# Tuning a minibinder against an ABM domain-containing protein

The target is an ABM domain-containing protein from Candidatus Saccharibacteria bacterium.

Target sequence: MYRYIWKIKLKGGVTEQDLVDHWRESSTVLQEYPGALGTHLHRTRGEENSYFAVAEWESQAARDAMAEDVNAGVSDRSKRWLKFAKNDDFGLVDPRFAGEEIGVVLPKNQK

Starting binder sequence: DEKLRKKYKKLREEFKKAIEELKKENPSASDVTVEIGPLGGIIFIRVPSDKPTEEEKKFVEEVQKEYKKYKKKVMKVYDEDEKQ

Computed backbone of the complex, before any changes:
Amino acid sequence: MYRYIWKIKLKGGVTEQDLVDHWRESSTVLQEYPGALGTHLHRTRGEENSYFAVAEWESQAARDAMAEDVNAGVSDRSKRWLKFAKNDDFGLVDPRFAGEEIGVVLPKNQK
Amino acid sequence: DEKLRKKYKKLREEFKKAIEELKKENPSASDVTVEIGPLGGIIFIRVPSDKPTEEEKKFVEEVQKEYKKYKKKVMKVYDEDEKQ
């Protein structure tokens, strides 16, 4: 499993709901790509107008294939993405972390 | 379409070149990183300090202006292709 984590500080005049609505629609397109395992948007605790998202992929190769197709701009899916990306001026975005999972521990009594 | 793919690639290369020129004009902002997200999507700007210098703030503003120009050109290509 590969995780990609990015953070945004919203600019003035942009609401949390504006961000959530746009993120949901645009992320739905990205989740159609092979190897997508979901994405989760969070409020940053202790920091106003700050949010982060954790996107999960089966592998780095799967995420890189998505990015390559989107950047080419010629597939139907990439054109749908570009239609949503048209209105994405919400604030300053910072890529925080990306990496492969190398271990997991689960609660003993969950099956 | 190969022609469409090359149009978008050319716009990305033009943006990258503009950013490199801004870095030459503002070498004190060398620790600020700029990455392009998915096409027409998000620009990633990392300022390494909690208290950016005035030079770093000015550099970020100039990068955002260049990104807006780039995005307008991408949307023009998109709009023209949609009419086909």

All structures and outcomes here come from computation, not from measurement.

## 1. Q64->L

Q64, in the binder's second helix, only grazes target L92. The binder bearing Q64->L is predicted to hold the target less well than the starting design, which remains the baseline. Leucine also just brushes L92, so it probably adds exposed hydrophobic surface with little burial in return.

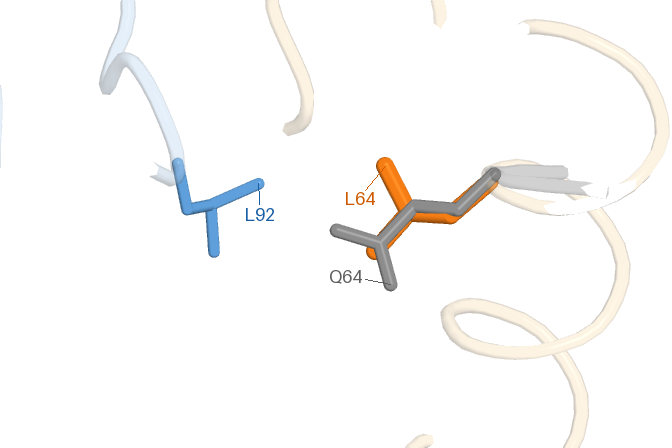
Q64->L beside target L92, with the old side chain gray, the new one orange and target residues blue. The close-ups each come from a single predicted structure, whose polar contacts are dashed; the description keeps to bonds found in a majority of the models.

## 2. Y8->W

Y8, in the binder's first helix, rests against target G73 and L82. Judged against the baseline, Y8->W confers greatly diminished predicted binding. Tryptophan keeps both contacts and adds a hydrogen bond to the G73 backbone, so the contacts do not explain the loss.

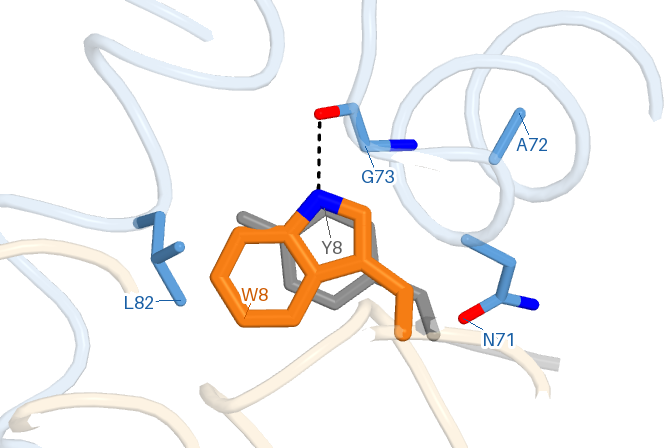
Y8->W with target N71, A72, G73 and L82.

## 3. R5->M, G41->A, F44->K, D79->N

Binder R5 touches target A72 and V74, and binder D79 pairs with target K86. On the binder's second strand, G41 skims target W81, A85 and D88, while F44 covers target V93 and P95.

In this variant, the modelled bond with the target is far weaker than in the baseline. No reliable pose emerges. Placing lysine against a nonpolar patch may contribute, though no mutation is isolated.

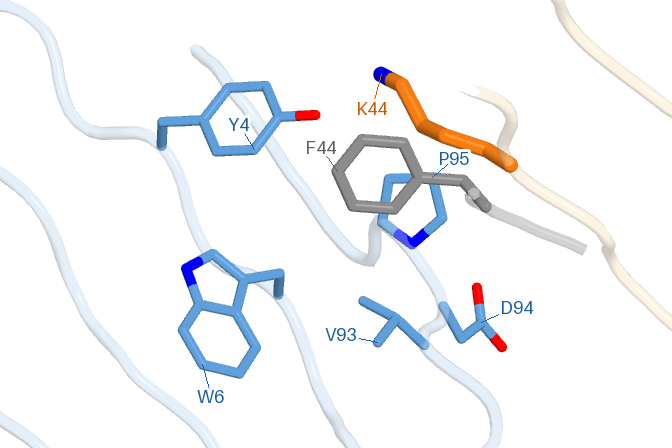
F44K laid onto the earlier pose, near target Y4, V93 and P95.

## 4. R12->A, I42->L, F44->L, K71->A

Binder R12 hydrogen-bonds to the target N71 backbone. Binder I42 and F44 cover target V93, while binder K71 engages target A85, K86 and D88.

If these mutations go ahead, the baseline is expected to be the better binder by far. The candidate cannot be placed with confidence, perhaps because alanine cannot supply the polar bonds of arginine and lysine.

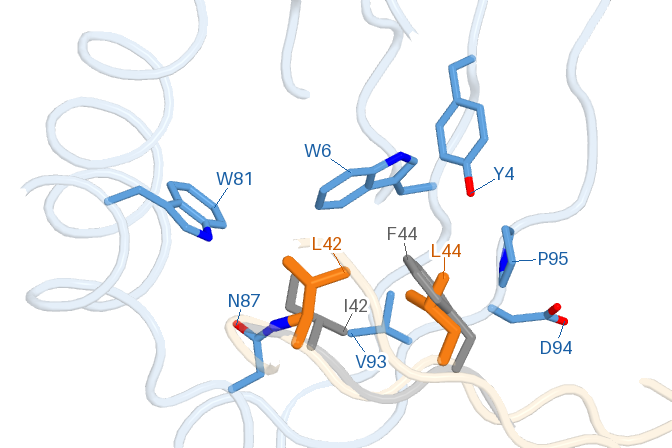
F44->L and I42->L near target Y4, W6, V93 and P95.

## 5. P38->F, I43->V, R46->H, V47->I

P38, in a binder loop, touches target W81. Further along, I43 grazes target V93, R46 contacts target D94 and P95, and V47 has no steady partner.

This variant is predicted to leave the binder better able to bind the target, and it becomes the baseline. F38 nestles among target L30, M66, V70 and W81, and H46 hydrogen-bonds to target D94, while V43 and I47 make only glancing contact. Filling the hydrophobic pocket is a plausible cause, but the mutations share the credit.

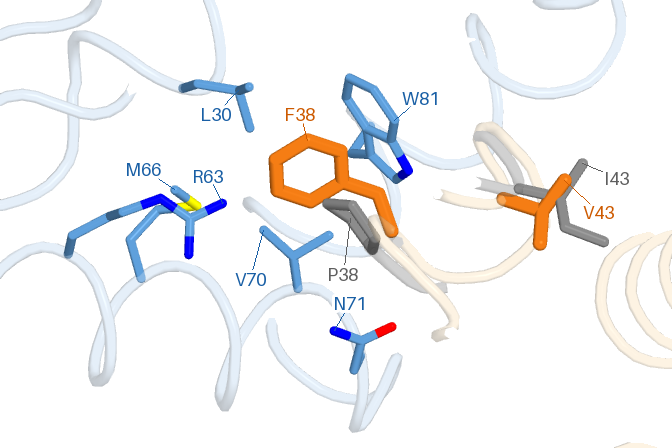
P38->F and I43->V, with target L30, M66, V70 and W81.

## 6. I36->V, L39->A, I42->D, D81->E

Binder loop residue L39 lies against target N71 and L82, and its backbone bonds to target N71 and W81. Binder I36 skims target N71, I42 covers target V93, and D81 pairs with target K79.

This candidate behaves in the model as a severely compromised binder. A39 keeps only target N71, and the other new residues make no steady contact. Lost nonpolar packing and the missing salt bridge probably add up.

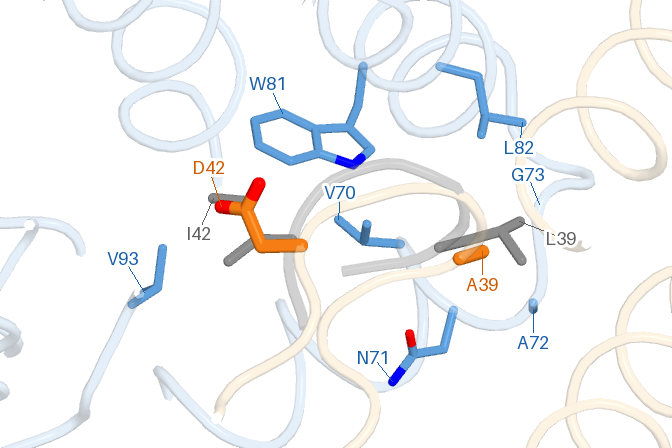
L39->A and I42->D with target N71, W81, L82 and V93.

## 7. D31->G, F38->P, L39->F, M75->F

In the binder, D31 has no steady partner, F38 fills the pocket, L39 meets target N71 and L82, and M75 touches target K86.

The binder bearing these mutations is predicted to stick less well than the baseline. P38 touches only target A67, while F39 takes over target L30, M66 and W81 but leaves L82. F75 spreads across target L82, A85 and K86. Shifting the loop's ring along by one position may be a poor trade, though that is not tested alone.

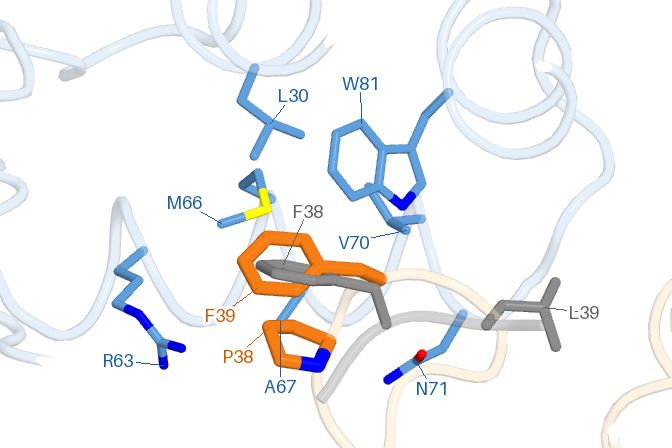
L39->F and F38->P near target L30, M66, A67 and W81, with the old binder laid onto the new pose.

## 8. R12->E, E35->L, Y78->W, D81->V

Binder R12 bonds to target N71, and binder E35 has no steady contact. Late in the binder's second helix, Y78 leans on target K79 and L82, and D81 pairs with that lysine.

Against the baseline, these mutations confer much poorer predicted binding, with no dependable pose. Glutamate cannot replace arginine as a hydrogen-bond donor, and valine cannot form a salt bridge; either could matter.

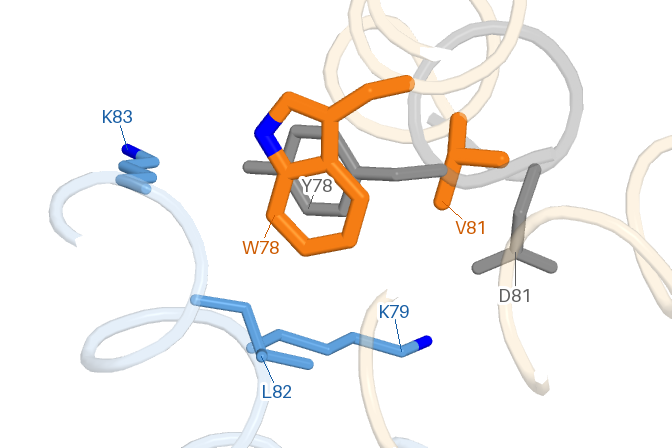
Y78->W and D81->V with target K79, L82 and K83.

## 9. D50->S

Binder loop residue D50 just reaches target R96. In the D50->S variant, the computed bond is about as strong as in the baseline, which stays unchanged. Serine makes no steady contact, suggesting that this position contributes little.

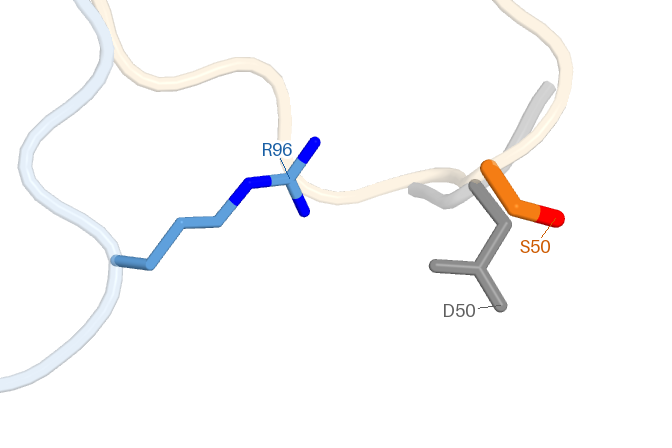
D50->S near target R96.

## 10. D1->I, L4->W, R12->I, V60->H

Binder L4 rests on target V74, which binder D1 skims. R12 bonds to target N71, and V60 grazes target L92.

If these mutations go ahead, the baseline is expected to remain much the better binder. The pose is unresolved. Removing arginine's hydrogen bond or crowding target V74 with tryptophan could be responsible.

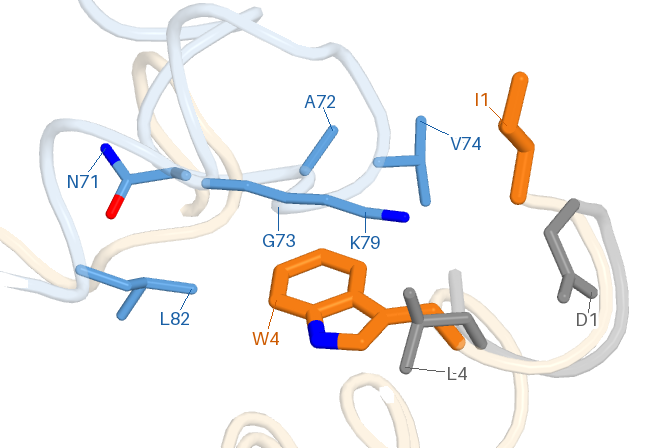
L4->W and D1->I laid onto the earlier pose, near target A72, G73 and V74.

## 11. R5->Y, F38->K, L39->Q, K71->M

Binder R5 touches target V74, F38 and L39 supply the loop's nonpolar contacts, and K71 bonds to the target backbone at A85 and D88.

This variant is predicted to leave the binder far less able to bind than the baseline. No trustworthy pose results. Burying lysine in the hydrophobic pocket would be costly, which is one possible cause among several.

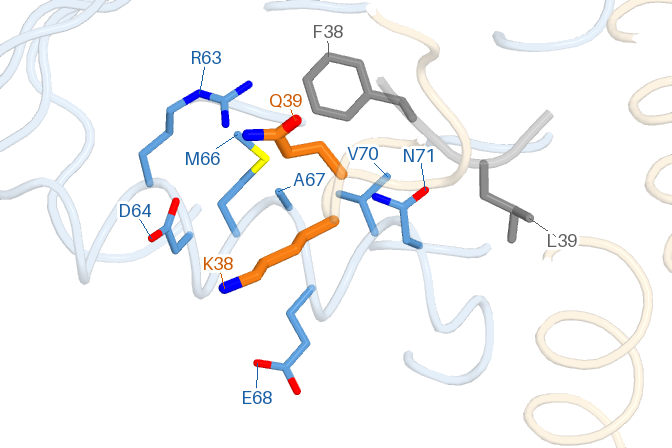
L39->Q and F38->K laid onto the earlier pose, near target M66, V70 and N71.

## 12. L4->M, R5->D, L39->I, I42->K

Binder L4 and R5 touch target V74, L39 meets target N71, W81 and L82, and I42 covers target V93.

This candidate is modelled as a compromised binder relative to the baseline. K42 gains target W6 and a salt bridge to target D88, but the hydrogen bonds from position 39 to target W81 and from R12 to target N71 disappear. Together with looser contact at target V74, these losses may outweigh the gains.

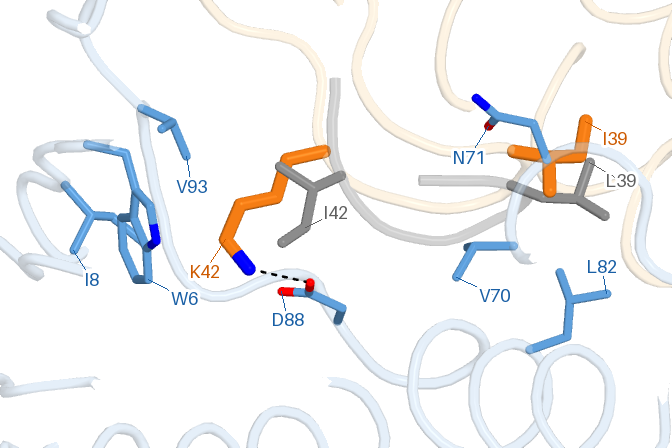
L39->I and I42->K with target W6, N71, L82, D88 and V93.

## 13. F38->M, F44->Y, Q64->F, K68->P

Binder F38 occupies the pocket, and F44 covers target Y4, V93 and P95. Binder Q64 skims target G91 and L92, as K68 does target D89.

The binder bearing these mutations is predicted to stick far worse than the baseline, without a convincing pose. Proline may disrupt the second helix, so this says little about the other mutations individually.

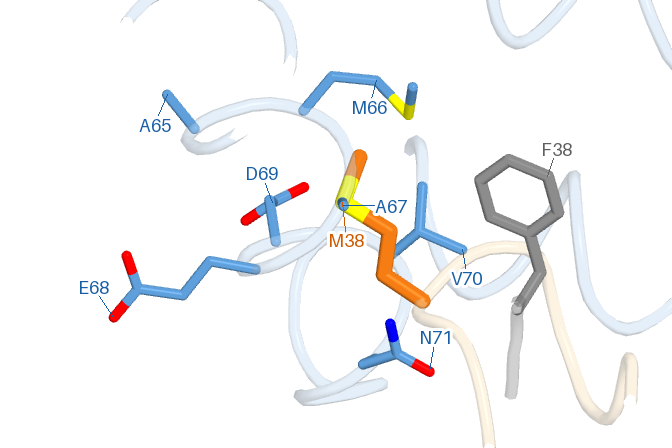
F38->M laid onto the earlier pose, near target M66, A67 and V70.

## 14. L39->Y

Binder L39 sits against target N71 and L82, with backbone bonds to target N71 and W81. Judged against the baseline, L39->Y confers diminished predicted binding. Tyrosine still touches N71 but loses L82 and both bonds, suggesting that the ring fits this spot poorly.

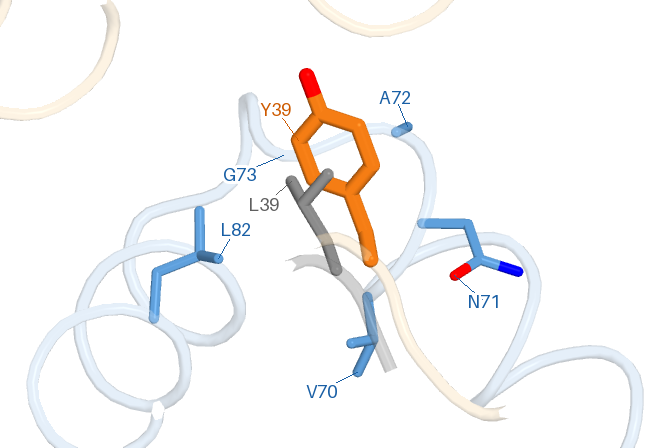
L39->Y with target N71 and L82.

## 15. L39->E

The same leucine, between target N71 and L82, now becomes an acid. In this variant, the predicted bond with the target is weaker than in the baseline. Glutamate retains target N71 but loses W81 and L82. Like tyrosine, it seems unable to reproduce leucine's compact nonpolar fit.

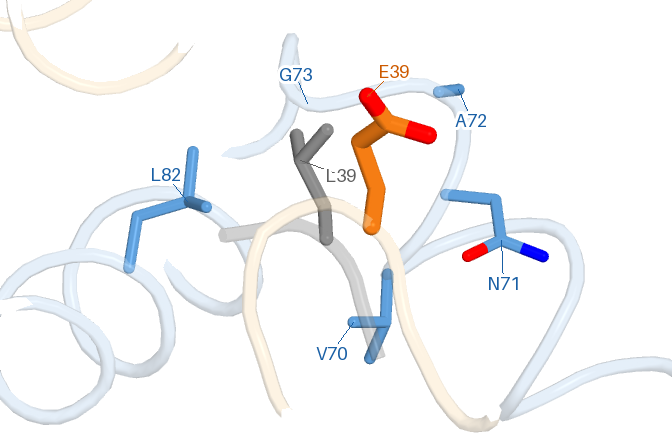
L39->E with target N71 and L82.

## 16. D1->E, H46->Y, K71->L, M75->L

Binder D1 skims target V74, H46 hydrogen-bonds to target D94, K71 bonds to the target backbone at A85 and D88, and M75 touches target K86.

With these mutations, the baseline is expected to be the better binder by a wide margin. L75 adds target L82, but Y46 and L71 make only faint contact. Their lost hydrogen bonds are a likely part of the cost.

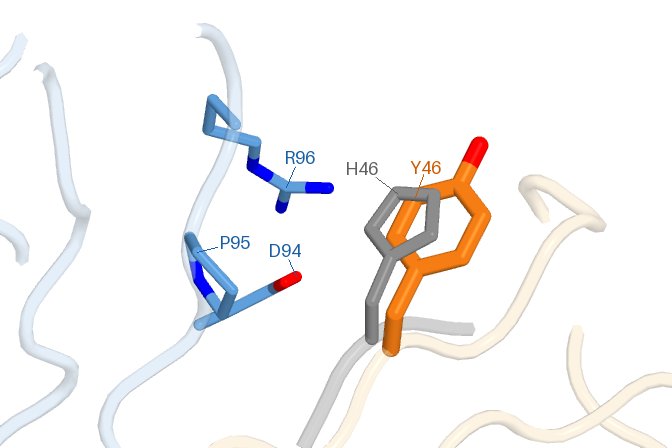
H46->Y with target D94, P95 and R96.

## 17. G37->E

G37, on the binder's first strand, bonds to target N71 through its backbone. G37->E is predicted to leave the binder better able to bind the target, and it joins the baseline.

Glutamate forms salt bridges with target R63 and R96 and a hydrogen bond with target Y4. Nearby contacts shift: binder F38 and V43 gain backbone bonds to target N71 and G91, respectively, while L39 loses its backbone bonds and F38 leaves target L30. Matching a positive patch that glycine cannot reach probably drives the gain.

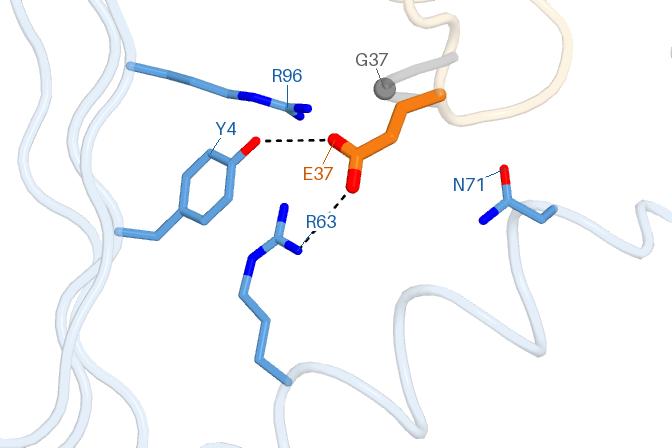
G37->E with target Y4, R63, N71 and R96.

## 18. V34->R

V34, on the same strand, has no steady target contact. V34->R behaves in the model as roughly equivalent to the baseline and is not kept. Arginine finds no partner either. Binder E35 and E37 lose their salt bridges to target R96, so those may be dispensable or offset by new first-helix contacts.

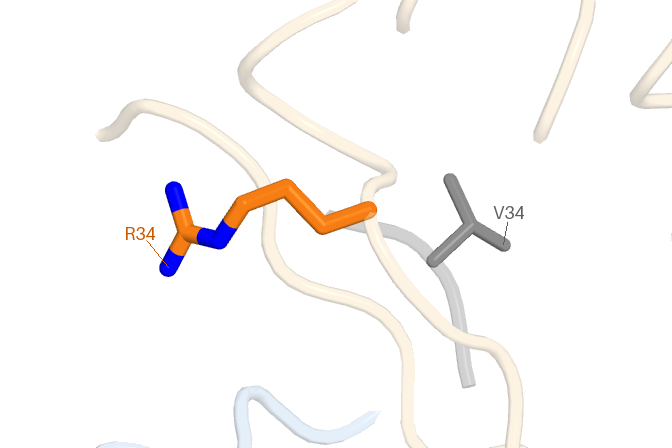
V34->R, with the old binder laid onto the new pose and no target residue close enough to draw.

## What the predictions favor

The best design is candidate 17, carrying G37->E, P38->F, I43->V, R46->H and V47->I. It has a confidently modelled interface and is predicted to bind far better than the start.

Final sequence: DEKLRKKYKKLREEFKKAIEELKKENPSASDVTVEIEFLGGIVFIHIPSDKPTEEEKKFVEEVQKEYKKYKKKVMKVYDEDEKQ

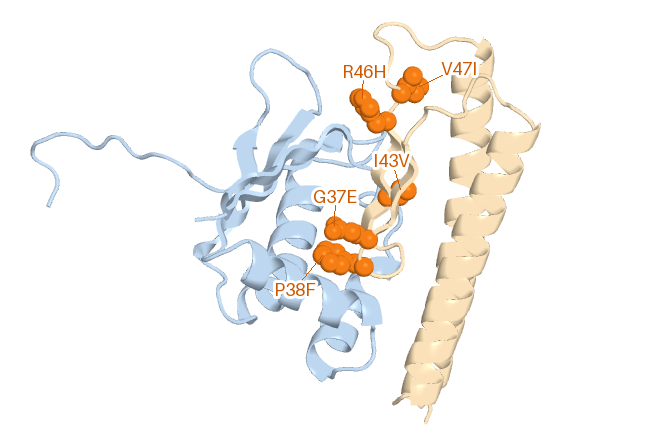
The final complex, with the target pale blue, the binder pale orange and side chains that differ from the start as orange spheres.

The predictions favor an acid at binder position 37, facing target R63 and R96; this is the only gain traced to a single mutation. Next to it, they favor phenylalanine at 38 among target M66, V70 and W81, and leucine at 39 against target L82.

Support for the rest comes mostly from contacts and grouped mutations. Binder positions 42 to 45 suit nonpolar side chains along the target strand around V93, followed by a hydrogen-bonding H46 for target D94. On the binder's helices, Y8 meets target G73, R12 and K71 bond to the target backbone, Y78 covers target L82, and D79 and D81 pair with target K86 and K79.

The predictions disfavor tryptophan at binder position 8, tyrosine or glutamate at 39, and leucine at 64. Combinations that put charge at 38, 42 or 44, or strip the hydrogen-bond donors from 12 or 71, also fare poorly.